Researcher: What is the target, and where does the nanobody sit on it?

Modeller: It is an ArsR family transcriptional regulator from a Candidatus Woesearchaeota archaeon, possibly just one domain. The site is mostly helical, joining a helix near the N-terminus with the C-terminal end. All structures and outcomes here are computed, so every statement about binding is a prediction rather than a measurement.

Researcher: The target sequence is: MSKISEEKITKIKEEILSVLYEKSPKALFTKNIADLVIRDITFTQKLLLELEKKNLVSQVSKNSKGQDYLARKRWKLNPKVYSTYQKLV

The starting nanobody is: QVQLQESGGGLVEAGGSLRLSCLGSGLISSIKGMGWFRQAPGKEREFVASIRRSDGSTNYADSVKGRFTISRDNAKNTVYLQMSSLKPEDTAVYYCAGPYRIAQIVWGQGTQVTVSS

A model of the two together, with the target as the first chain:
Amino acid sequence: MSKISEEKITKIKEEILSVLYEKSPKALFTKNIADLVIRDITFTQKLLLELEKKNLVSQVSKNSKGQDYLARKRWKLNPKVYSTYQKLV
Amino acid sequence: QVQLQESGGGLVEAGGSLRLSCLGSGLISSIKGMGWFRQAPGKEREFVASIRRSDGSTNYADSVKGRFTISRDNAKNTVYLQMSSLKPEDTAVYYCAGPYRIAQIVWGQGTQVTVSS
């Protein structure tokens, strides 16, 4: 991937974080996030997984069921990130 | 890019005082506030104090109210934590932090404060 593509990915990740911050503490389905940032669901989930690896977002699952949970996963801003950020603004 | 660097930690006897400094560099003017957190061995990082850039308002954890004072020197891009009446339970690594963009936080590397009884 080119350097320009990585900068664009970073900005899309910031859009995802902004959406989740504004909706906090409500968790959103991957599909809803993808619609709000105007990206396809598979790409959006890839970025959400990267953000989760950095502890910026958390998955919310109602139960542990098979493979279709990728499309049904809900995401919210990590509660520690949200509370820490709120104490600083 | 923003970077934060703490200094001023050390060993002090109970009842003593220390002043911590947090020097900001880079795009520091984009940071809406700064604050201090601390982490004792085996414990979660906890909030200590914060100061808002816009109006200078401050917020303190209950455990430090009346003993710690946060302040800033905008000309030096520095935030201070004046710690007085130190107790052994104040022993921790103290971290400076600031908000960066939405929902992102810049952390310093930390400075050790050890309060002997």

Numbering runs sequentially along each chain, without an antibody scheme. How do they meet?

Modeller: The binder's CDR3 spans both parts of the site, with R101 forming a salt bridge to target E14, and P99 and I105 lying against target Y85 and L88. Framework residues F37, F47 and W107 cover the target's last helix, while CDR2 hydrogen-bonds to the backbone at its end.

Researcher: The first candidate carries S50->R in CDR2 and P99->A in CDR3. What happens?

Modeller: The pair is predicted to boost binding and becomes the working design. Binder position 50 trades a hydrogen bond to the backbone of target K87 for contact with L88, plausibly through arginine's long aliphatic stem. A99 keeps proline's contacts with target Y85 and L88 but loses V89. In the framework, F37 gains target K87, and E44 loses its salt bridge to target K80. Neither substitution can be credited alone.

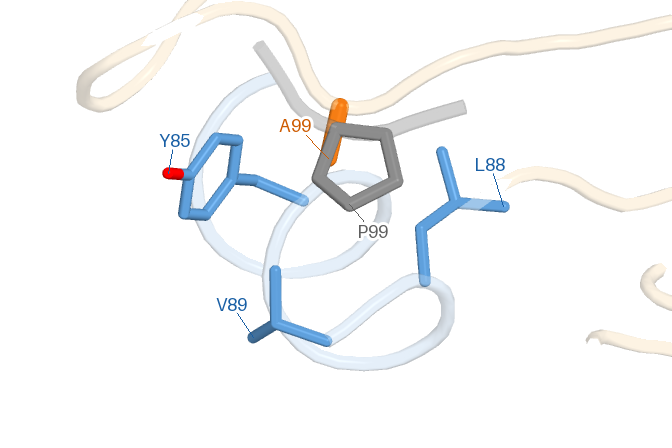
P99->A beside target Y85, L88 and V89, with the old side chain gray, the new one orange and target residues blue. The close-ups each come from a single predicted structure, whose polar contacts are dashed; the description keeps to bonds found in a majority of the models.

Researcher: What about G98->I, A103->R and I105->V, all in CDR3?

Modeller: They are predicted to diminish binding greatly. Binder A103 lies against target Y21 and L77, whereas arginine meets L17, Y21 and Y85. V105 keeps isoleucine's partners, I98 only grazes the target, and binder R101 loses its backbone hydrogen bond to target Y85. A charge may be unwelcome on that largely nonpolar patch, though the substitutions cannot be separated.

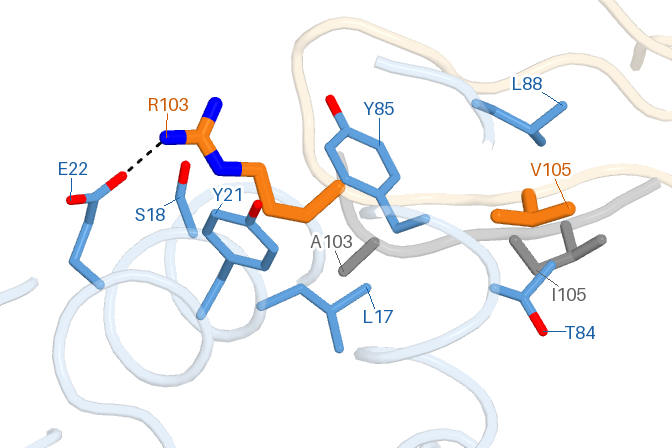
A103->R and I105->V among target L17, Y21, T84, Y85 and L88.

Researcher: And G35->R in CDR1 with A103->V?

Modeller: Predicted binding is sharply diminished. No reliable pose emerges, so the new contacts are unknown. In the working design, binder G35 sits just within reach of target L88, and there may be little room for arginine. Whether valine could keep alanine's contacts with target Y21 and L77 stays open.

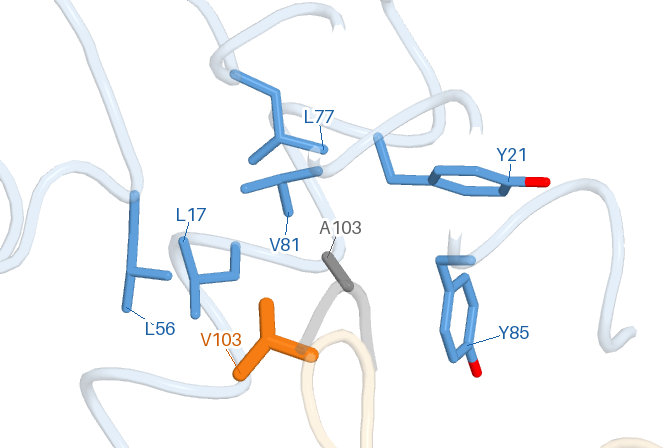
A103->V with target L17, Y21, L56 and L77.

Researcher: How do the CDR3 substitutions A97->F and A103->S fare?

Modeller: They leave predicted binding about the same, so the working design stays. F97 rests on target L88 as alanine does. S103 gives up target Y21 and L77 and hydrogen-bonds to E14 through both backbone and side chain. Elsewhere, binder K32, F47 and R50 gain contacts at the target's C-terminal end while F37 and A99 lose some, so gains and losses may cancel.

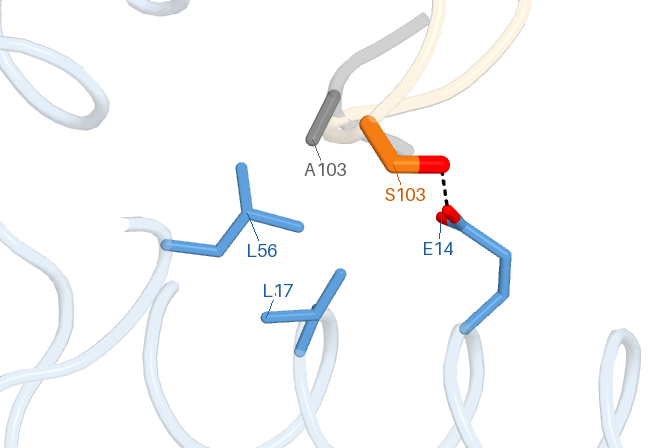
A103->S near target E14, L17 and L56, with the old binder laid onto the new pose.

Researcher: What follows from R52->N in CDR2 and Y100->W in CDR3?

Modeller: This candidate is predicted to diminish binding. Binder R52 hydrogen-bonds to the backbone of target V89, which the shorter asparagine scarcely reaches. Tryptophan, like tyrosine, only brushes target Y85. The missing bond is a plausible cause, with the larger ring adding no real contact in return.

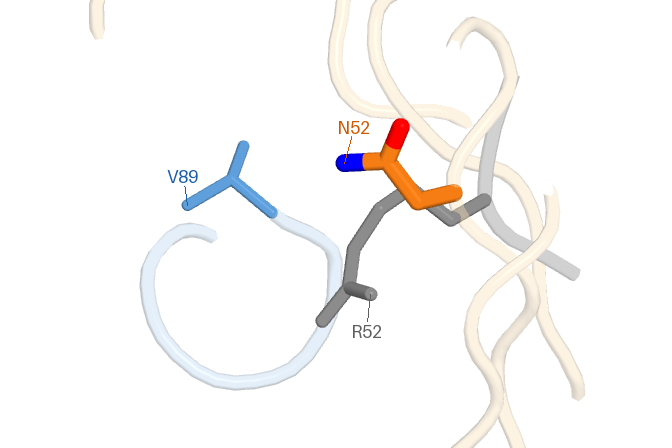
R52->N beside target V89.

Researcher: Suppose the same positions take R52->S and Y100->H.

Modeller: Binding is again predicted to diminish. Serine has no lasting contact with the target, so the bond to V89 disappears, and H100 remains at the fringe of target Y85. Binder I102 gains target Y21, but F37 and Q104 lose target K87 and L56, respectively.

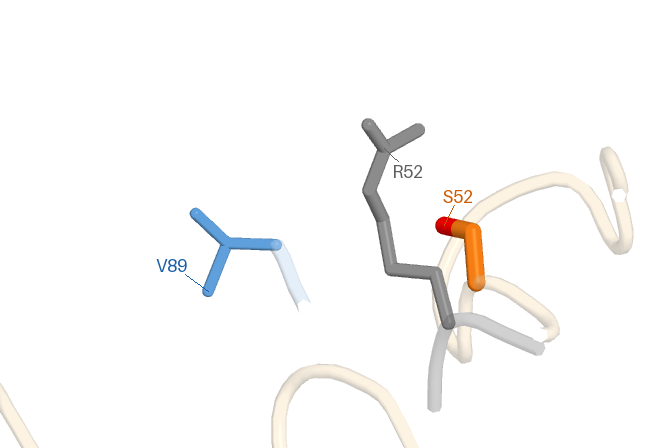
R52->S beside target V89.

Researcher: What do G33->W in CDR1 and R101->Y in CDR3 do?

Modeller: They are predicted to diminish binding severely, and the complex has no dependable arrangement. Tyrosine cannot reproduce binder R101's salt bridge with target E14, and tryptophan adds a large ring where glycine only skims target L88. Either could matter, but there are no trustworthy new contacts to decide it.

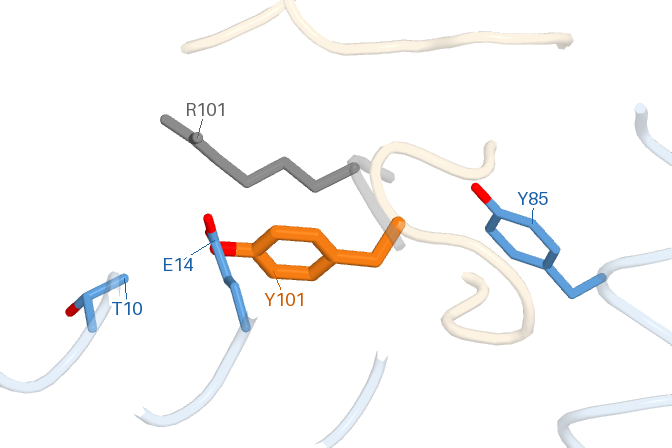
R101->Y near target T10, E14 and Y85, with the variant laid onto the earlier design's pose.

Researcher: Consider K32->I and G35->R in CDR1, together with A97->W.

Modeller: Modelled binding is greatly diminished, again without a credible pose. In the working design, binder K32 lightly touches target Y85 and V89, while G35 and A97 both lie by target L88. Enlarging both could crowd that leucine. G35->R also appears in an earlier candidate that loses its pose, which makes it a suspect without isolating it.

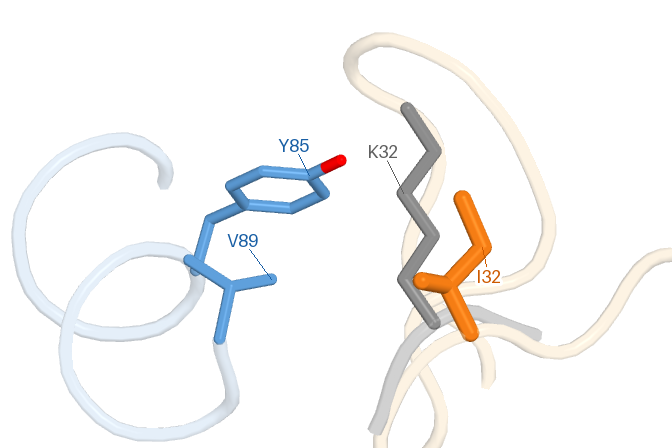
K32->I near target Y85 and V89, with the variant laid onto the earlier design's pose.

Researcher: Where do R52->M, A97->P and A103->R lead?

Modeller: To strongly diminished predicted binding. Methionine touches target V89 but cannot donate arginine's side-chain hydrogen bond. P97 still meets target L88, and R103 leaves target Y21 and L77 for L17. Binder R101 also loses its salt bridge to target E14, and Q104 its contact with target L56. Losses on both sides of the site may add up.

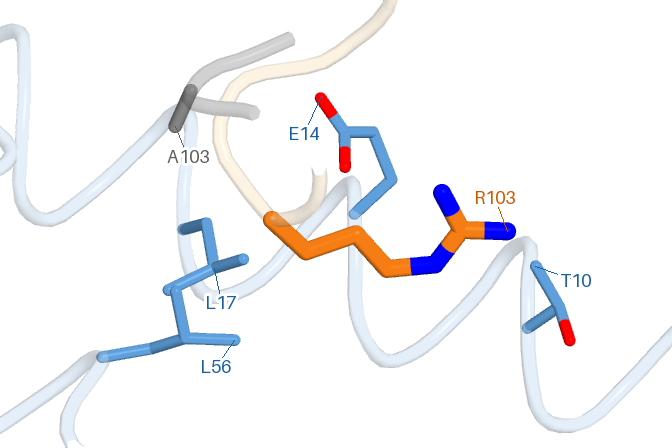
A103->R near target T10, E14, L17 and L56, with the old binder laid onto the new pose.

Researcher: How about G35->K with R101->K?

Modeller: The pair is predicted to diminish binding by a wide margin, leaving the binder's placement uncertain. Lysine at 101 retains the positive charge that pairs with target E14, so suspicion falls more on position 35, where a long side chain again replaces glycine beside target L88. That remains an inference.

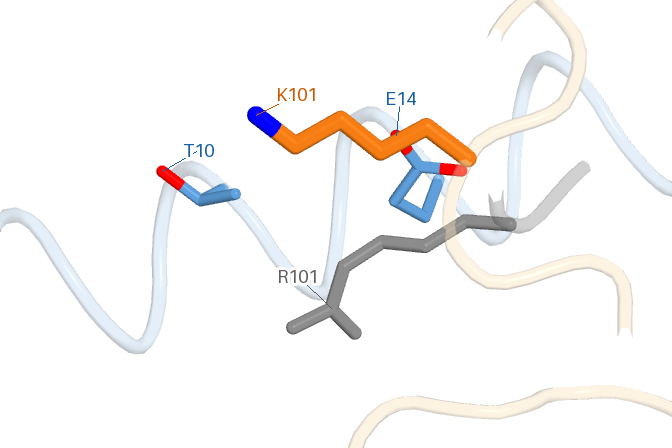
R101->K with target T10 and E14.

Researcher: And R52->Y with R101->L?

Modeller: These are expected to diminish binding. Tyrosine preserves the hydrogen bond to target V89 and also leans on that residue. Leucine keeps contact with target E14 and the backbone bond to Y85, but forfeits the salt bridge. Binder E44 regains its pairing with target K80, while Q104 loses target L56. These mixed changes give no clear explanation, but keeping the V89 bond is evidently no guarantee.

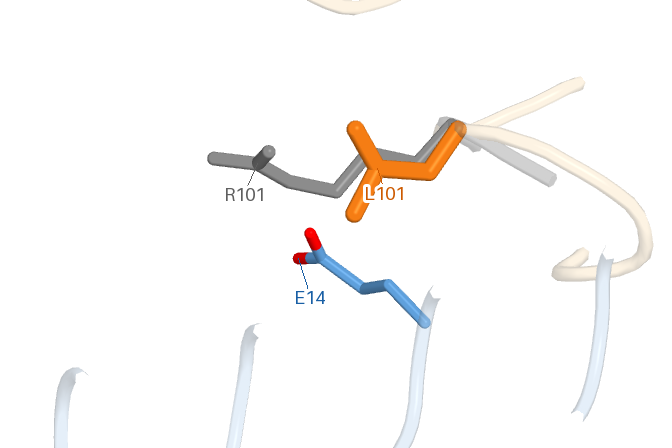
R101->L beside target E14.

Researcher: What comes of G98->D and A103->Q in CDR3?

Modeller: Together they are predicted to boost binding, and this becomes the working design. In place of alanine's contacts with target Y21 and L77, Q103 lies along L17, hydrogen-bonds to the backbone of T10, and bonds to E14 through both backbone and side chain. Glutamine offers a neutral polar tip with more reach than serine, which may suit this spot. Binder K32 gains a hydrogen bond to target Y85 and I102 a backbone bond to target E14, although R101 loses its salt bridge and backbone bond. D98 hardly touches target L88, so the contacts point toward glutamine without proving it responsible.

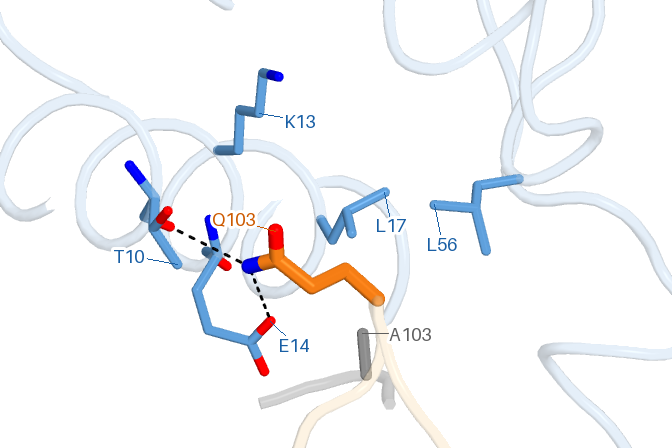
A103->Q among target T10, K13, E14, L17 and L56, with the old binder laid onto the new pose.

Researcher: From there, what about G33->H in CDR1 and R50->V in CDR2?

Modeller: The prediction is diminished binding. Histidine settles against target L88 and V89, where glycine makes little contact, and valine still meets L88 as arginine does. However, binder K32 loses its hydrogen bond to target Y85. Added bulk at 33 may disturb its neighbour, or valine may lack something arginine supplies.

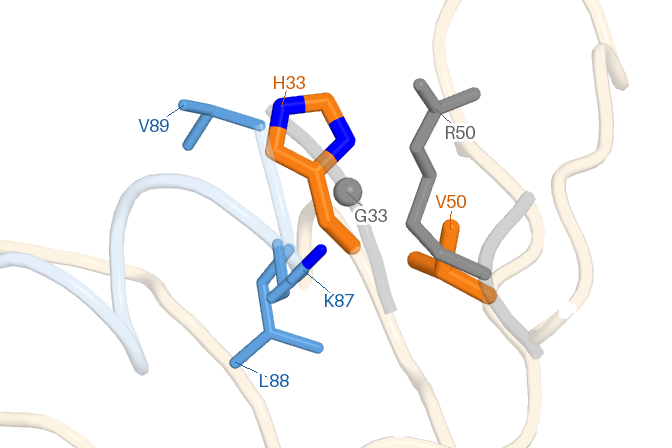
R50->V and G33->H around target K87, L88 and V89.

Researcher: How does CDR1 respond to K32->Q, M34->L and G35->S?

Modeller: That combination is predicted to diminish binding substantially. Q32 loses lysine's hydrogen bond to target Y85 and its contact with V89, while L34 stays as peripheral as methionine. S35 adds a hydrogen bond to the backbone of target K87, but binder F37 loses target L88 and I102 loses target Y21. Removing the lysine may be costly, and even serine at 35 may shift the fit.

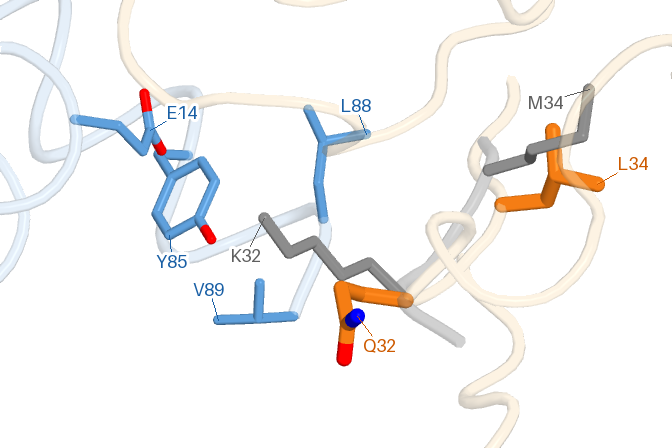
K32->Q and M34->L with target E14, Y85, L88 and V89.

Researcher: What is the outcome for R52->W and A99->H?

Modeller: Computed binding is heavily diminished, with no convincing pose. The candidate replaces the arginine that bonds to target V89 and puts a ring where binder A99 fits against target Y85 and L88. Crowding is plausible, since alanine and proline, both accommodated at 99, are compact.

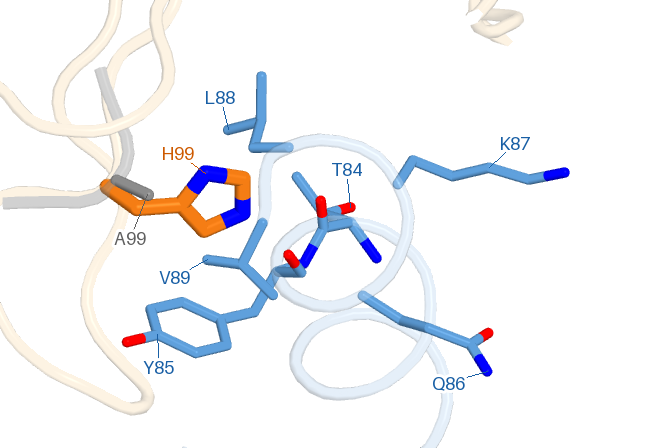
A99->H near target Y85, L88 and V89, with the variant laid onto the earlier design's pose.

Researcher: And D98->G, R101->S and I102->L in CDR3?

Modeller: This set is predicted to boost binding and is carried forward. Position 98 returns to glycine, still marginal to target L88. Serine at 101 gives up most of arginine's contact with target E14, but the salt bridge is already absent from the working design. L102 keeps the backbone bond to target E14 and contacts with L17, Y21 and Y85, while releasing S18 and L77. Binder Q103 now also reaches target K13 and L56, and R50 bonds to the backbone of target K87. The loop may seat better, though no single substitution can claim that.

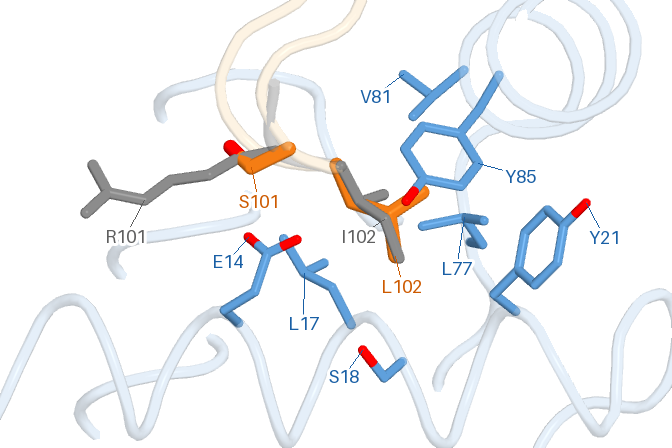
I102->L and R101->S among target E14, L17, S18, Y21, L77 and Y85.

Researcher: Which design is best overall?

Modeller: That last candidate, which is predicted to boost binding greatly over the start. It carries S50->R, P99->A, R101->S, I102->L and A103->Q, and its interface is modelled with confidence.

Its sequence is: QVQLQESGGGLVEAGGSLRLSCLGSGLISSIKGMGWFRQAPGKEREFVARIRRSDGSTNYADSVKGRFTISRDNAKNTVYLQMSSLKPEDTAVYYCAGAYSLQQIVWGQGTQVTVSS

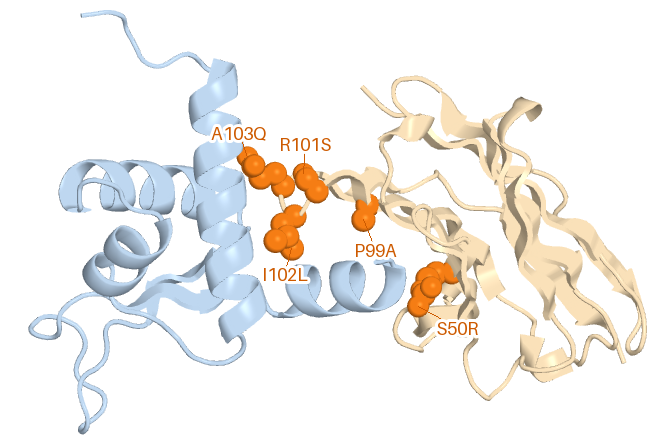
The whole final complex, with the target pale blue, the binder pale orange and side chains that differ from the start as orange spheres.

Researcher: So what does this target want from a binder?

Modeller: The predictions favor a grip on both helices. At the N-terminal one, they favor leucine at binder 102, against the patch formed by target L17, Y21 and Y85, and glutamine at 103, reaching target T10 and E14. The backbone of both binder residues bonds to E14, and in that setting a salt bridge from 101 is dispensable.

At the C-terminal end, they favor long hydrogen-bond donors: binder K32 for target Y85, and R50 and R52 for the backbone of target K87 and V89. A compact A99 and the hydrophobic F37, F47, I105 and W107 cover target T84, Y85, K87 and L88.

They disfavor replacing binder G35 or R52, adding rings at 33 or 99, and placing arginine at 103. Each of those substitutions comes with others, so these are patterns across candidates rather than isolated effects.